A protein surface that mixes nonpolar side chains with charges and exposed backbone poses a chemical problem: a binder must cover the oily parts without stranding polar groups away from water. Here that surface belonged to a glutathione-dependent peroxiredoxin from the Terrabacteria group, and the binder was a helical miniprotein of 70 residues. Every structure and every effect on binding described here came from computation, not experiment.

Target sequence: MIQVGQEIPDVEVIMLGPDGSPMPVRTGSLLGAGRNILFSTPVPFSRGCSQVHLPGYVENAQKLAGGGVSRIACTAVRDPWVMDAFNKAHGSPEVMMIPDGEGDFARALGMDMLGEPGFGCGMISQRYALITEDGVVTSVSVEDEPGIMQTSLCDAVMGRLQDTSWWKPI

Starting binder: SNSRERERKYKRLAKLFMKWITYRNRYWKVARELKAAEEEGDDERAEEAREEMEELKEKRKELAEEMRQI

Predicted starting complex, target first:
């Protein structure tokens, strides 16, 4: 599992390009500069992911930018079309979707797991939030179970940012 | 060889796509600035934000066209 002080893994993921075509991009390039937040929604379109976790970051995106956050990224073990639809339905363009349909990013982070048997989820990620500075992890919050939403929520992450000396409000 | 040429095209596309993503992110940051300027009644900042958004939209179109030609 990823630890504070380690660099964010640099793996290939697929995002949708300007014409809607799948395009490869490296997670190290997406998250390697500036202050970023990466959070995982284990099952996009599930109730918690759709109604609580993703919307919490959307509602606070301006406050996070004011605190020096360059990118707010949401990842899941799903294809780029599912992630695009998820962001359109429940998110905002201010949140960058990082589709991880092959699960390579989740595995590199040590966050991969099987979803609840019988629910048809297949491979998912744990529910978590990371804070990175220039690609180096400075905070790791992993929920005890994917259905729990506590330490990975935006309010909890903002609390940790505000408690540090590197927090710089506008 | 086909392998080396394919690798060069892949790296070229990746660089252009990262630029396109960057301009998209900047576009939405400026859109928030536009909303704030309108709420404050700051017409000068609002007009500057609209102009920058149009420039960013045009840069994204140019990048998309360049990517299509690869």
């Amino acid at each position: 599992m990823i630890q504070v002080g380690q660099e964010i893994p640099d793996v290939e993921v697929i995002m949708l390009g300007p014409d809607g075509s799948p395009m490869p991009v490296r997670t190290g390039s997406l998250l390697g500069a500036g202050r970023n937040i990466l959070f995982s929604t284990p099952v996009p379109f599930s109730r918690g992911c759709s109604q609580v976790h993703l919307p919490g970051y959307v509602e606070n995106a301006q406050k996070l930018a004011g605190g020096g956050v360059s990118r707010i990224a949401c990842t899941a073990v799903r294809d780029p079309w599912v992630m695009d639809a998820f962001n359109k339905a429940h998110g905002s363009p201010e949140v960058m979707m990082i589709p991880d349909g092959e699960g390579d990013f989740a595995r590199a982070l040590g966050m991969d797991m099987l979803g609840e048997p019988g629910f048809g989820c297949g491979m998912i990620s744990q529910r978590y939030a990371l804070i990175t500075e220039d690609g180096v992890v400075t905070s790791v919050s992993v929920e005890d179970e994917p259905g729990i939403m506590q330490t990975s929520l935006c309010d909890a992450v903002m609390g940790r940012l505000q408690d540090t000396s590197w927090w710089k409000p506008i | 060889s086909n392998s080396r040429e394919r690798e060069r095209k892949y790296k070229r596309l990746a660089k252009l796509f990262m630029k396109w993503i960057t301009y998209r992110n900047r576009y939405w940051k400026v859109a928030r600035e536009l909303k704030a300027a309108e709420e404050e009644g700051d017409d000068e900042r609002a007009e500057e934000a609209r102009e920058e958004m149009e420039e960013l939209k045009e840069k994204r179109k140019e990048l998309a066209e360049e990517m299509r030609q690869i």

Each mutant was made from, and compared with, the best binder so far, called the baseline.

## Mutant 1: F17→A

The predicted effect of F17→A, in the binder's first helix, was unfavorable for binding. Neither the starting design nor the mutant could be placed reliably on the target, so the cost of removing the ring could not be traced to particular contacts.

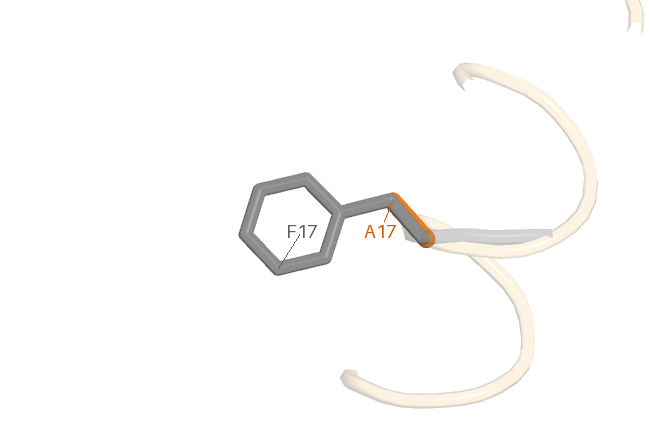
F17→A, with the old binder laid onto the new pose, the old side chain gray and the new orange; target residues, blue in other close-ups, were too distant to draw. Dashes in these pictures mark polar contacts in a single prediction; the text follows the consensus of the predictions, so the two can differ.

## Mutant 2: Y10→Q + L13→V

The binder was altered by Y10→Q + L13→V, and its modelled grip loosened. Both first-helix side chains became smaller, but the binding geometry remained uncertain and neither could be singled out. The starting design stayed the baseline.

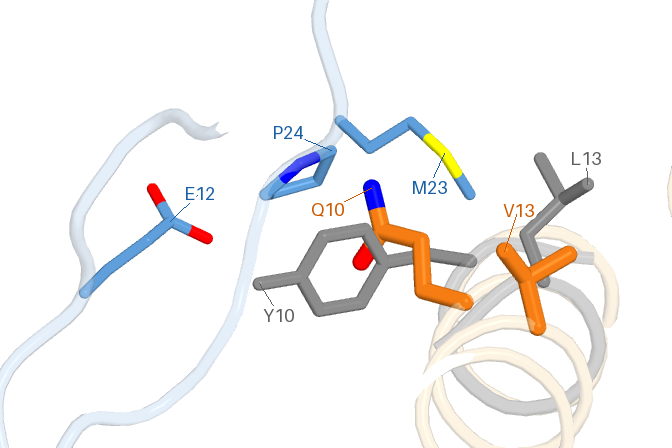
Y10→Q + L13→V beside target E12, M23 and P24.

## Mutant 3: Y10→K

With Y10→K, predicted binding rose above the baseline. A well-defined complex emerged, with the first helix lying against the target. The lysine itself made no persistent contact, so direct interactions did not explain the gain. K10 was carried forward.

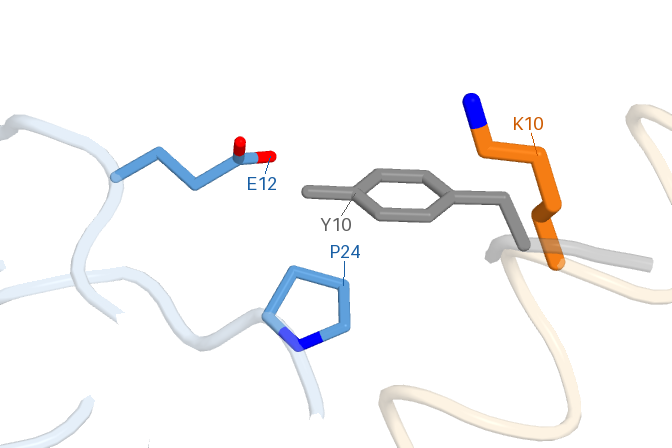
Y10→K beside target E12 and P24.

## Mutant 4: F17→Y + W20→F

Relative to the new baseline, F17→Y + W20→F greatly lowered predicted affinity. Binder F17 had rested against target M15, L16, G17, M23 and V25, and binder W20 against target G17 and P18. The mutant had no reliable placement. A hydroxyl in this nonpolar patch, a smaller ring over the proline, or both may have been responsible.

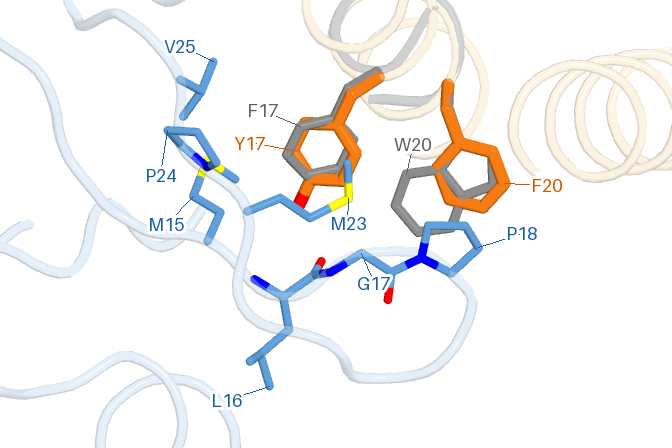
F17→Y + W20→F laid onto the baseline pose, with target M15, G17, P18, M23 and V25.

## Mutant 5: W20→V

The computed effect of W20→V was strongly unfavorable for binding. The indole's contact with target G17 and P18 gave way to an uncertain complex. Glycine and proline offer surfaces that a broad ring can cover, and valine was probably too short to do so.

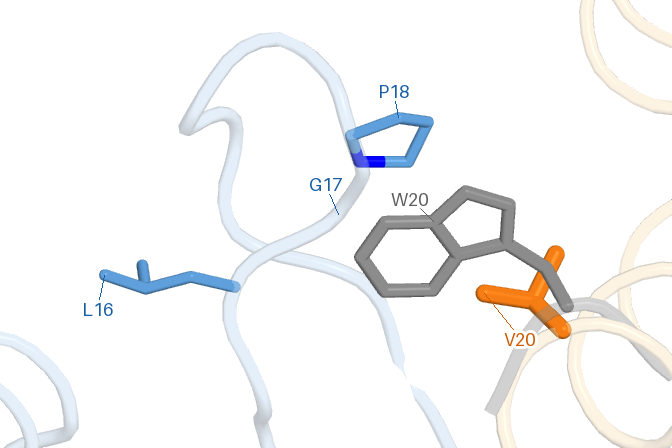
W20→V laid onto the baseline pose, with target L16, G17 and P18.

## Mutant 6: T22→Y + N25→P

Altering the binder by T22→Y + N25→P loosened its predicted grip severely. Binder T22 had hydrogen-bonded to target R71, while binder N25 had only grazed target R71 and P93. No clear binding mode survived. Proline lacks the amide hydrogen that a helix needs and may have distorted this one, although the bulky tyrosine could also have contributed.

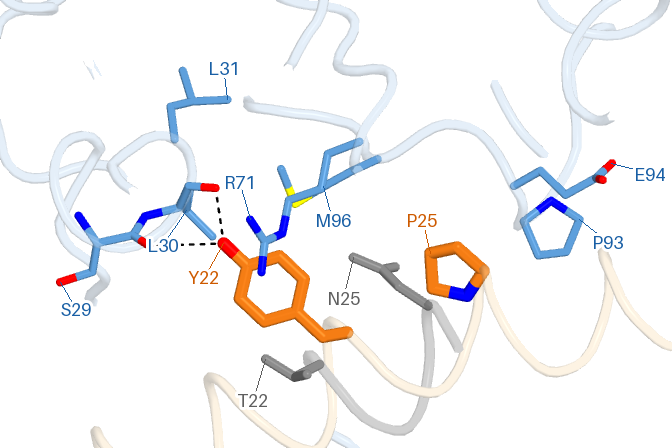
T22→Y + N25→P near target L30, R71, P93, E94 and M96.

## Mutant 7: F17→M + M67→D

With F17→M + M67→D, computed binding fell below the baseline. Binder M67, on the second helix, had touched target P18 and M23, adjoining the patch under binder F17. The mutant's position was unresolved. Losing the ring or bringing a charge against nonpolar surface could each have been costly.

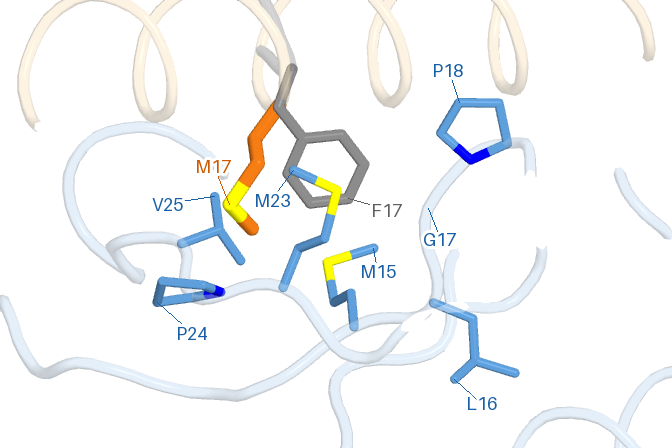
F17→M laid onto the baseline pose, with target M15, L16, G17, M23 and V25.

## Mutant 8: L13→F + R32→I

Against the baseline, L13→F + R32→I sharply lowered expected affinity. Binder L13 had contacted target M23, while binder R32 had lain along target A61 and Q62 and formed a salt bridge with E94. Isoleucine could not supply that charge pair, but without a dependable model of the complex, crowding by the phenylalanine remained another possibility.

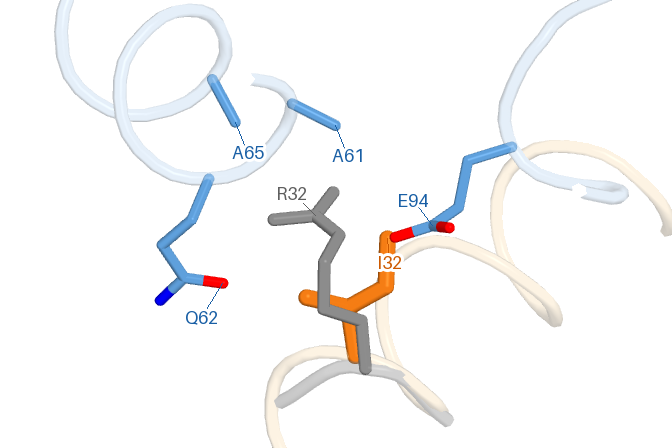
R32→I laid onto the baseline pose, with target A61, Q62, A65 and E94.

## Mutant 9: L13→F + F17→W

The predicted effect of L13→F + F17→W was highly unfavorable for binding. Both original side chains had met target M23, and their larger replacements yielded no settled arrangement. The patch may have been sensitive to shape as well as to hydrophobicity.

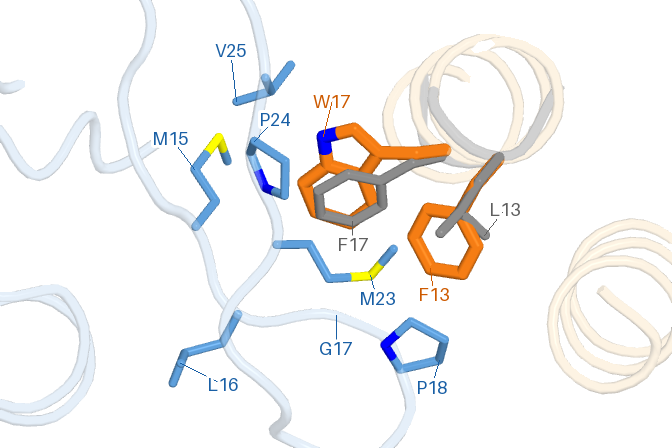
L13→F + F17→W laid onto the baseline pose, with target M15, G17, M23 and V25.

## Mutant 10: M18→V

The binder was altered by M18→V, and its modelled grip tightened. Methionine had reached target V25, S29 and L30, whereas valine touched only S29. Elsewhere, binder N25 gained a hydrogen bond to the backbone of target E94, binder F17 reached target P24, and binder R32 left target Q62. The shorter side chain perhaps let the helix settle differently. V18 was kept.

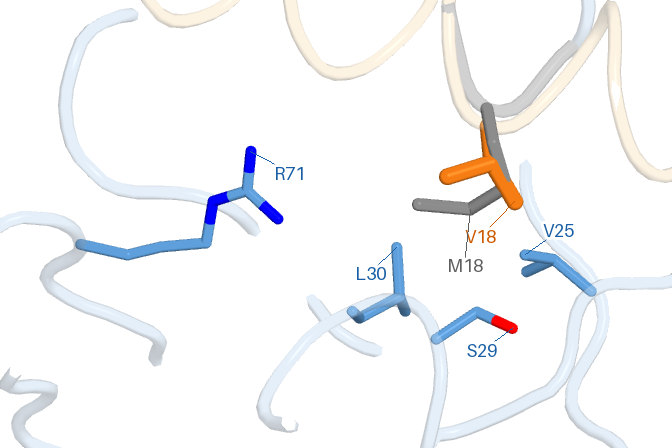
M18→V beside target V25, S29, L30 and R71.

## Mutant 11: I21→L + W28→A

With I21→L + W28→A, predicted binding went up. Binder L21 retained contact with target M15 and M96 but gave up V25 and L30. Binder A28 still met target P93 and E94, suggesting that the indole had been dispensable. Among other shifts, binder K10 gained a salt bridge to target E12 and contact with P24. Both substitutions entered the baseline, their separate contributions unknown.

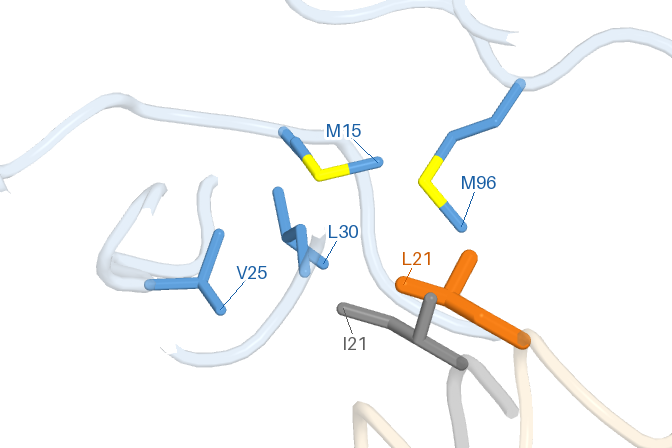
I21→L among target M15, V25, L30 and M96.

## Mutant 12: A28→R

Compared with that baseline, A28→R greatly reduced computed affinity. Alanine had sat against target P93 and E94, but the arginine mutant could not be positioned with confidence. Size alone was an incomplete explanation, since tryptophan had fitted earlier. Burying a charge may have cost more than the nearby glutamate could repay.

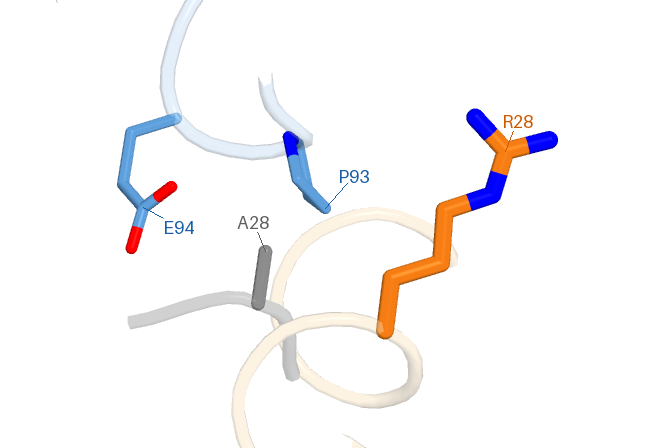
A28→R beside target P93 and E94.

## Mutant 13: K9→N

The predicted effect of K9→N was roughly neutral for binding. Neither residue engaged the target steadily. Binder K10 lost its contacts with target E12 and P24, and binder F17 its contact with target P18, which suggested that these interactions contributed little. The baseline kept K9.

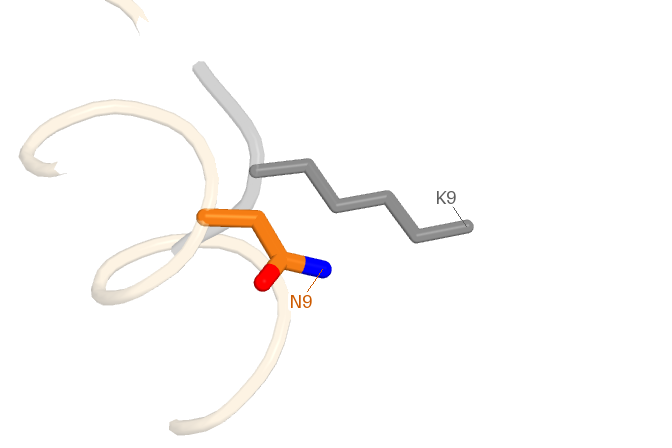
K9→N, with no target residue near enough to draw.

## Mutant 14: T22→D

Altering the binder by T22→D left its modelled grip about as it was. A salt bridge to target R71 replaced the hydrogen bond, and some neighboring contacts shifted. The added attraction may have been offset by the cost of desolvating aspartate. The substitution was not retained.

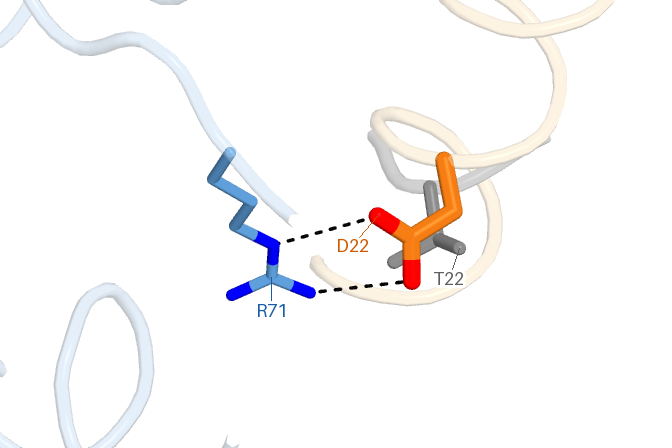
T22→D beside target R71.

## Mutant 15: N25→L + K29→R

With N25→L + K29→R, expected binding rose above the baseline. Binder position 25 exchanged hydrogen bonds to the backbone of target P93 and E94 for packing against R71 and M96. Binder K29 had only brushed the surface, whereas arginine lay against target A65 and hydrogen-bonded to the backbone of V69 and S70. Nonpolar burial and a guanidinium group able to bridge carbonyls were both plausible sources of the gain. The pair was carried forward.

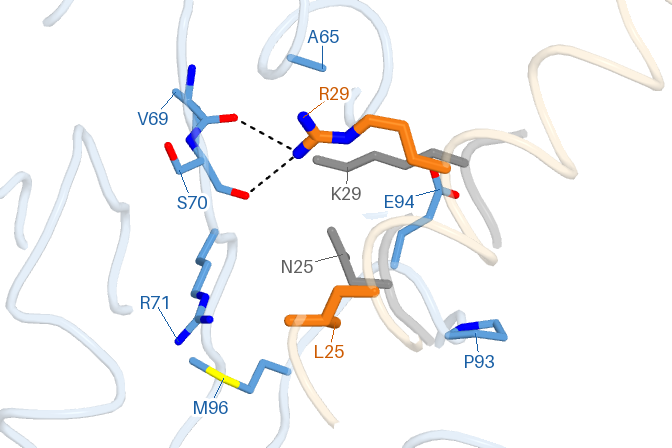
N25→L + K29→R near target A65, V69, S70, R71 and M96.

## Mutant 16: R29→S + R32→D

Relative to this baseline, R29→S + R32→D lowered predicted affinity. Serine lost the arginine's contacts and instead bonded through its own backbone to target Q62. Binder R32 had hydrogen-bonded to the backbone of target V58 and paired with E94. Aspartate did neither and put a negative charge beside that glutamate, probably adding repulsion to the loss of bonds.

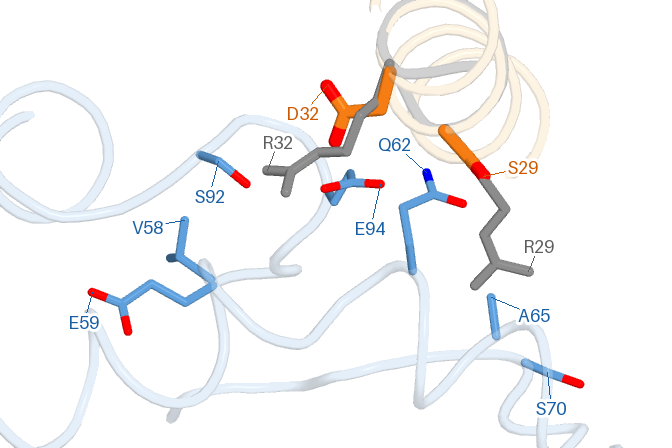
R29→S + R32→D near target V58, Q62, A65, S70 and E94.

## Mutant 17: L13→H + F17→H

The computed effect of L13→H + F17→H was strongly unfavorable for binding. Binder H13 still touched target M23, but binder H17 lost that contact while gaining a hydrogen bond to the backbone of target L16. Binder L21 also parted from target M96. The new bond apparently did not compensate for placing polar rings on an oily surface.

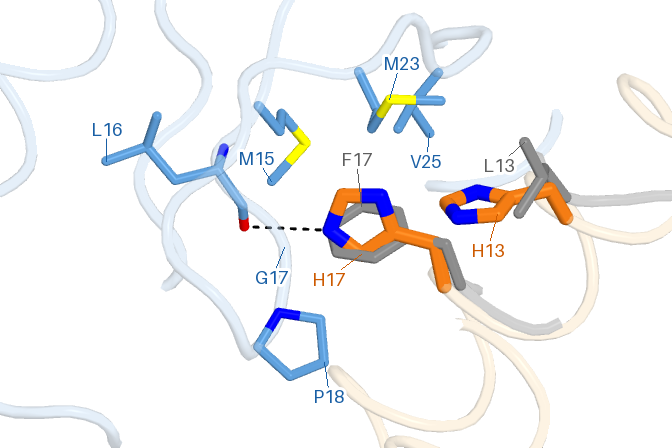
L13→H + F17→H beside target M15, L16, G17, M23 and V25.

## Mutant 18: R29→N + R32→Y

The binder was altered by R29→N + R32→Y, and its predicted grip loosened greatly. Asparagine hydrogen-bonded to target Q62 and tyrosine leaned on it, but the arginines' bonds to the target backbone and E94 disappeared. Binder L21 and L25 also lost target M96, hinting that the polar anchors had supported the neighboring packing.

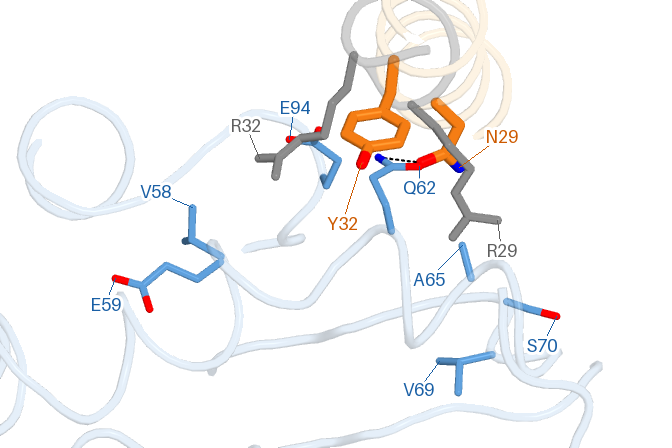
R29→N + R32→Y near target V58, Q62, V69, S70 and E94.

## Mutant 19: F17→V

With F17→V, modelled binding fell far below the baseline. Valine kept contact with target M23 and V25 but no longer reached M15, L16 or G17, and binder L21 lost target M96. A nonpolar side chain alone seemed insufficient without the breadth of the phenyl ring.

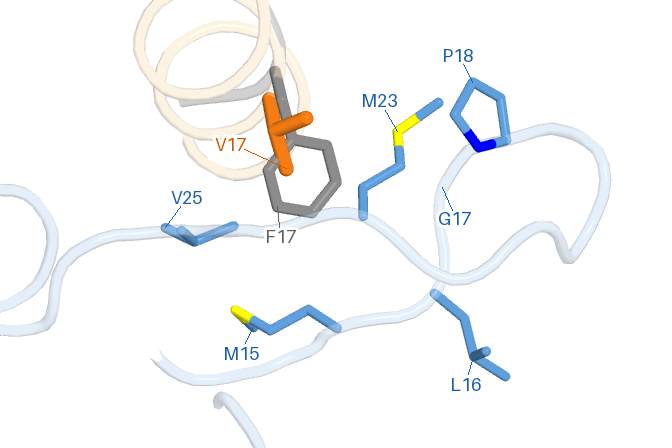
F17→V beside target M15, L16, G17, M23 and V25.

## What the target asked of a binder

The best design was mutant 15, which carried Y10→K + M18→V + I21→L + N25→L + W28→A + K29→R and was predicted to bind far better than the start.

Final binder: SNSRERERKKKRLAKLFVKWLTYRLRYARVARELKAAEEEGDDERAEEAREEMEELKEKRKELAEEMRQI

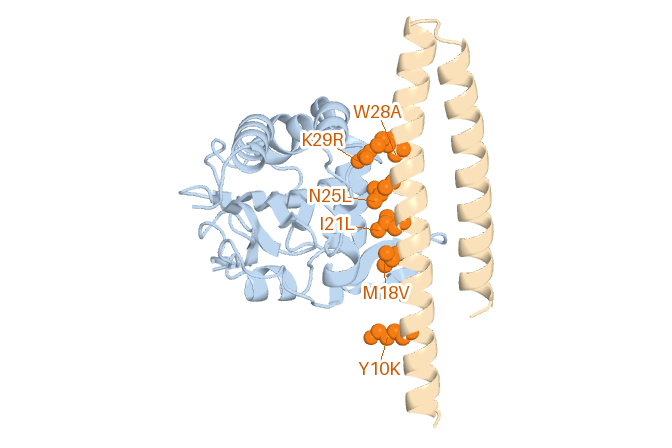
The final complex, with the target pale blue, the binder pale orange and the side chains that differ from the start as orange spheres.

The predictions favored a helix with a fitted nonpolar face and arginine anchors at one end. Binder F17 covered the target strand surface around M15, M23 and V25, and binder W20 covered target P18. Single substitutions supported the need for both rings. Binder L13, A64 and M67 bordered this patch, while binder L21 and L25 met target M96.

At the polar end, binder R29 bonded to the backbone of target V69 and S70, and binder R32 to the backbone of target V58 and the charge of E94, although these positions were tested only in paired substitutions. The predictions also favored valine over methionine at binder position 18 and lysine over tyrosine at 10. They accepted alanine at 28 and either threonine or aspartate at 22, facing target R71.

They disfavored shrinking binder residues 17 or 20 and placing arginine at 28. Paired substitutions further cautioned against polar or oversized groups on the nonpolar patch, proline within the helix, and loss of the arginine anchors, including the placement of a negative charge beside target E94.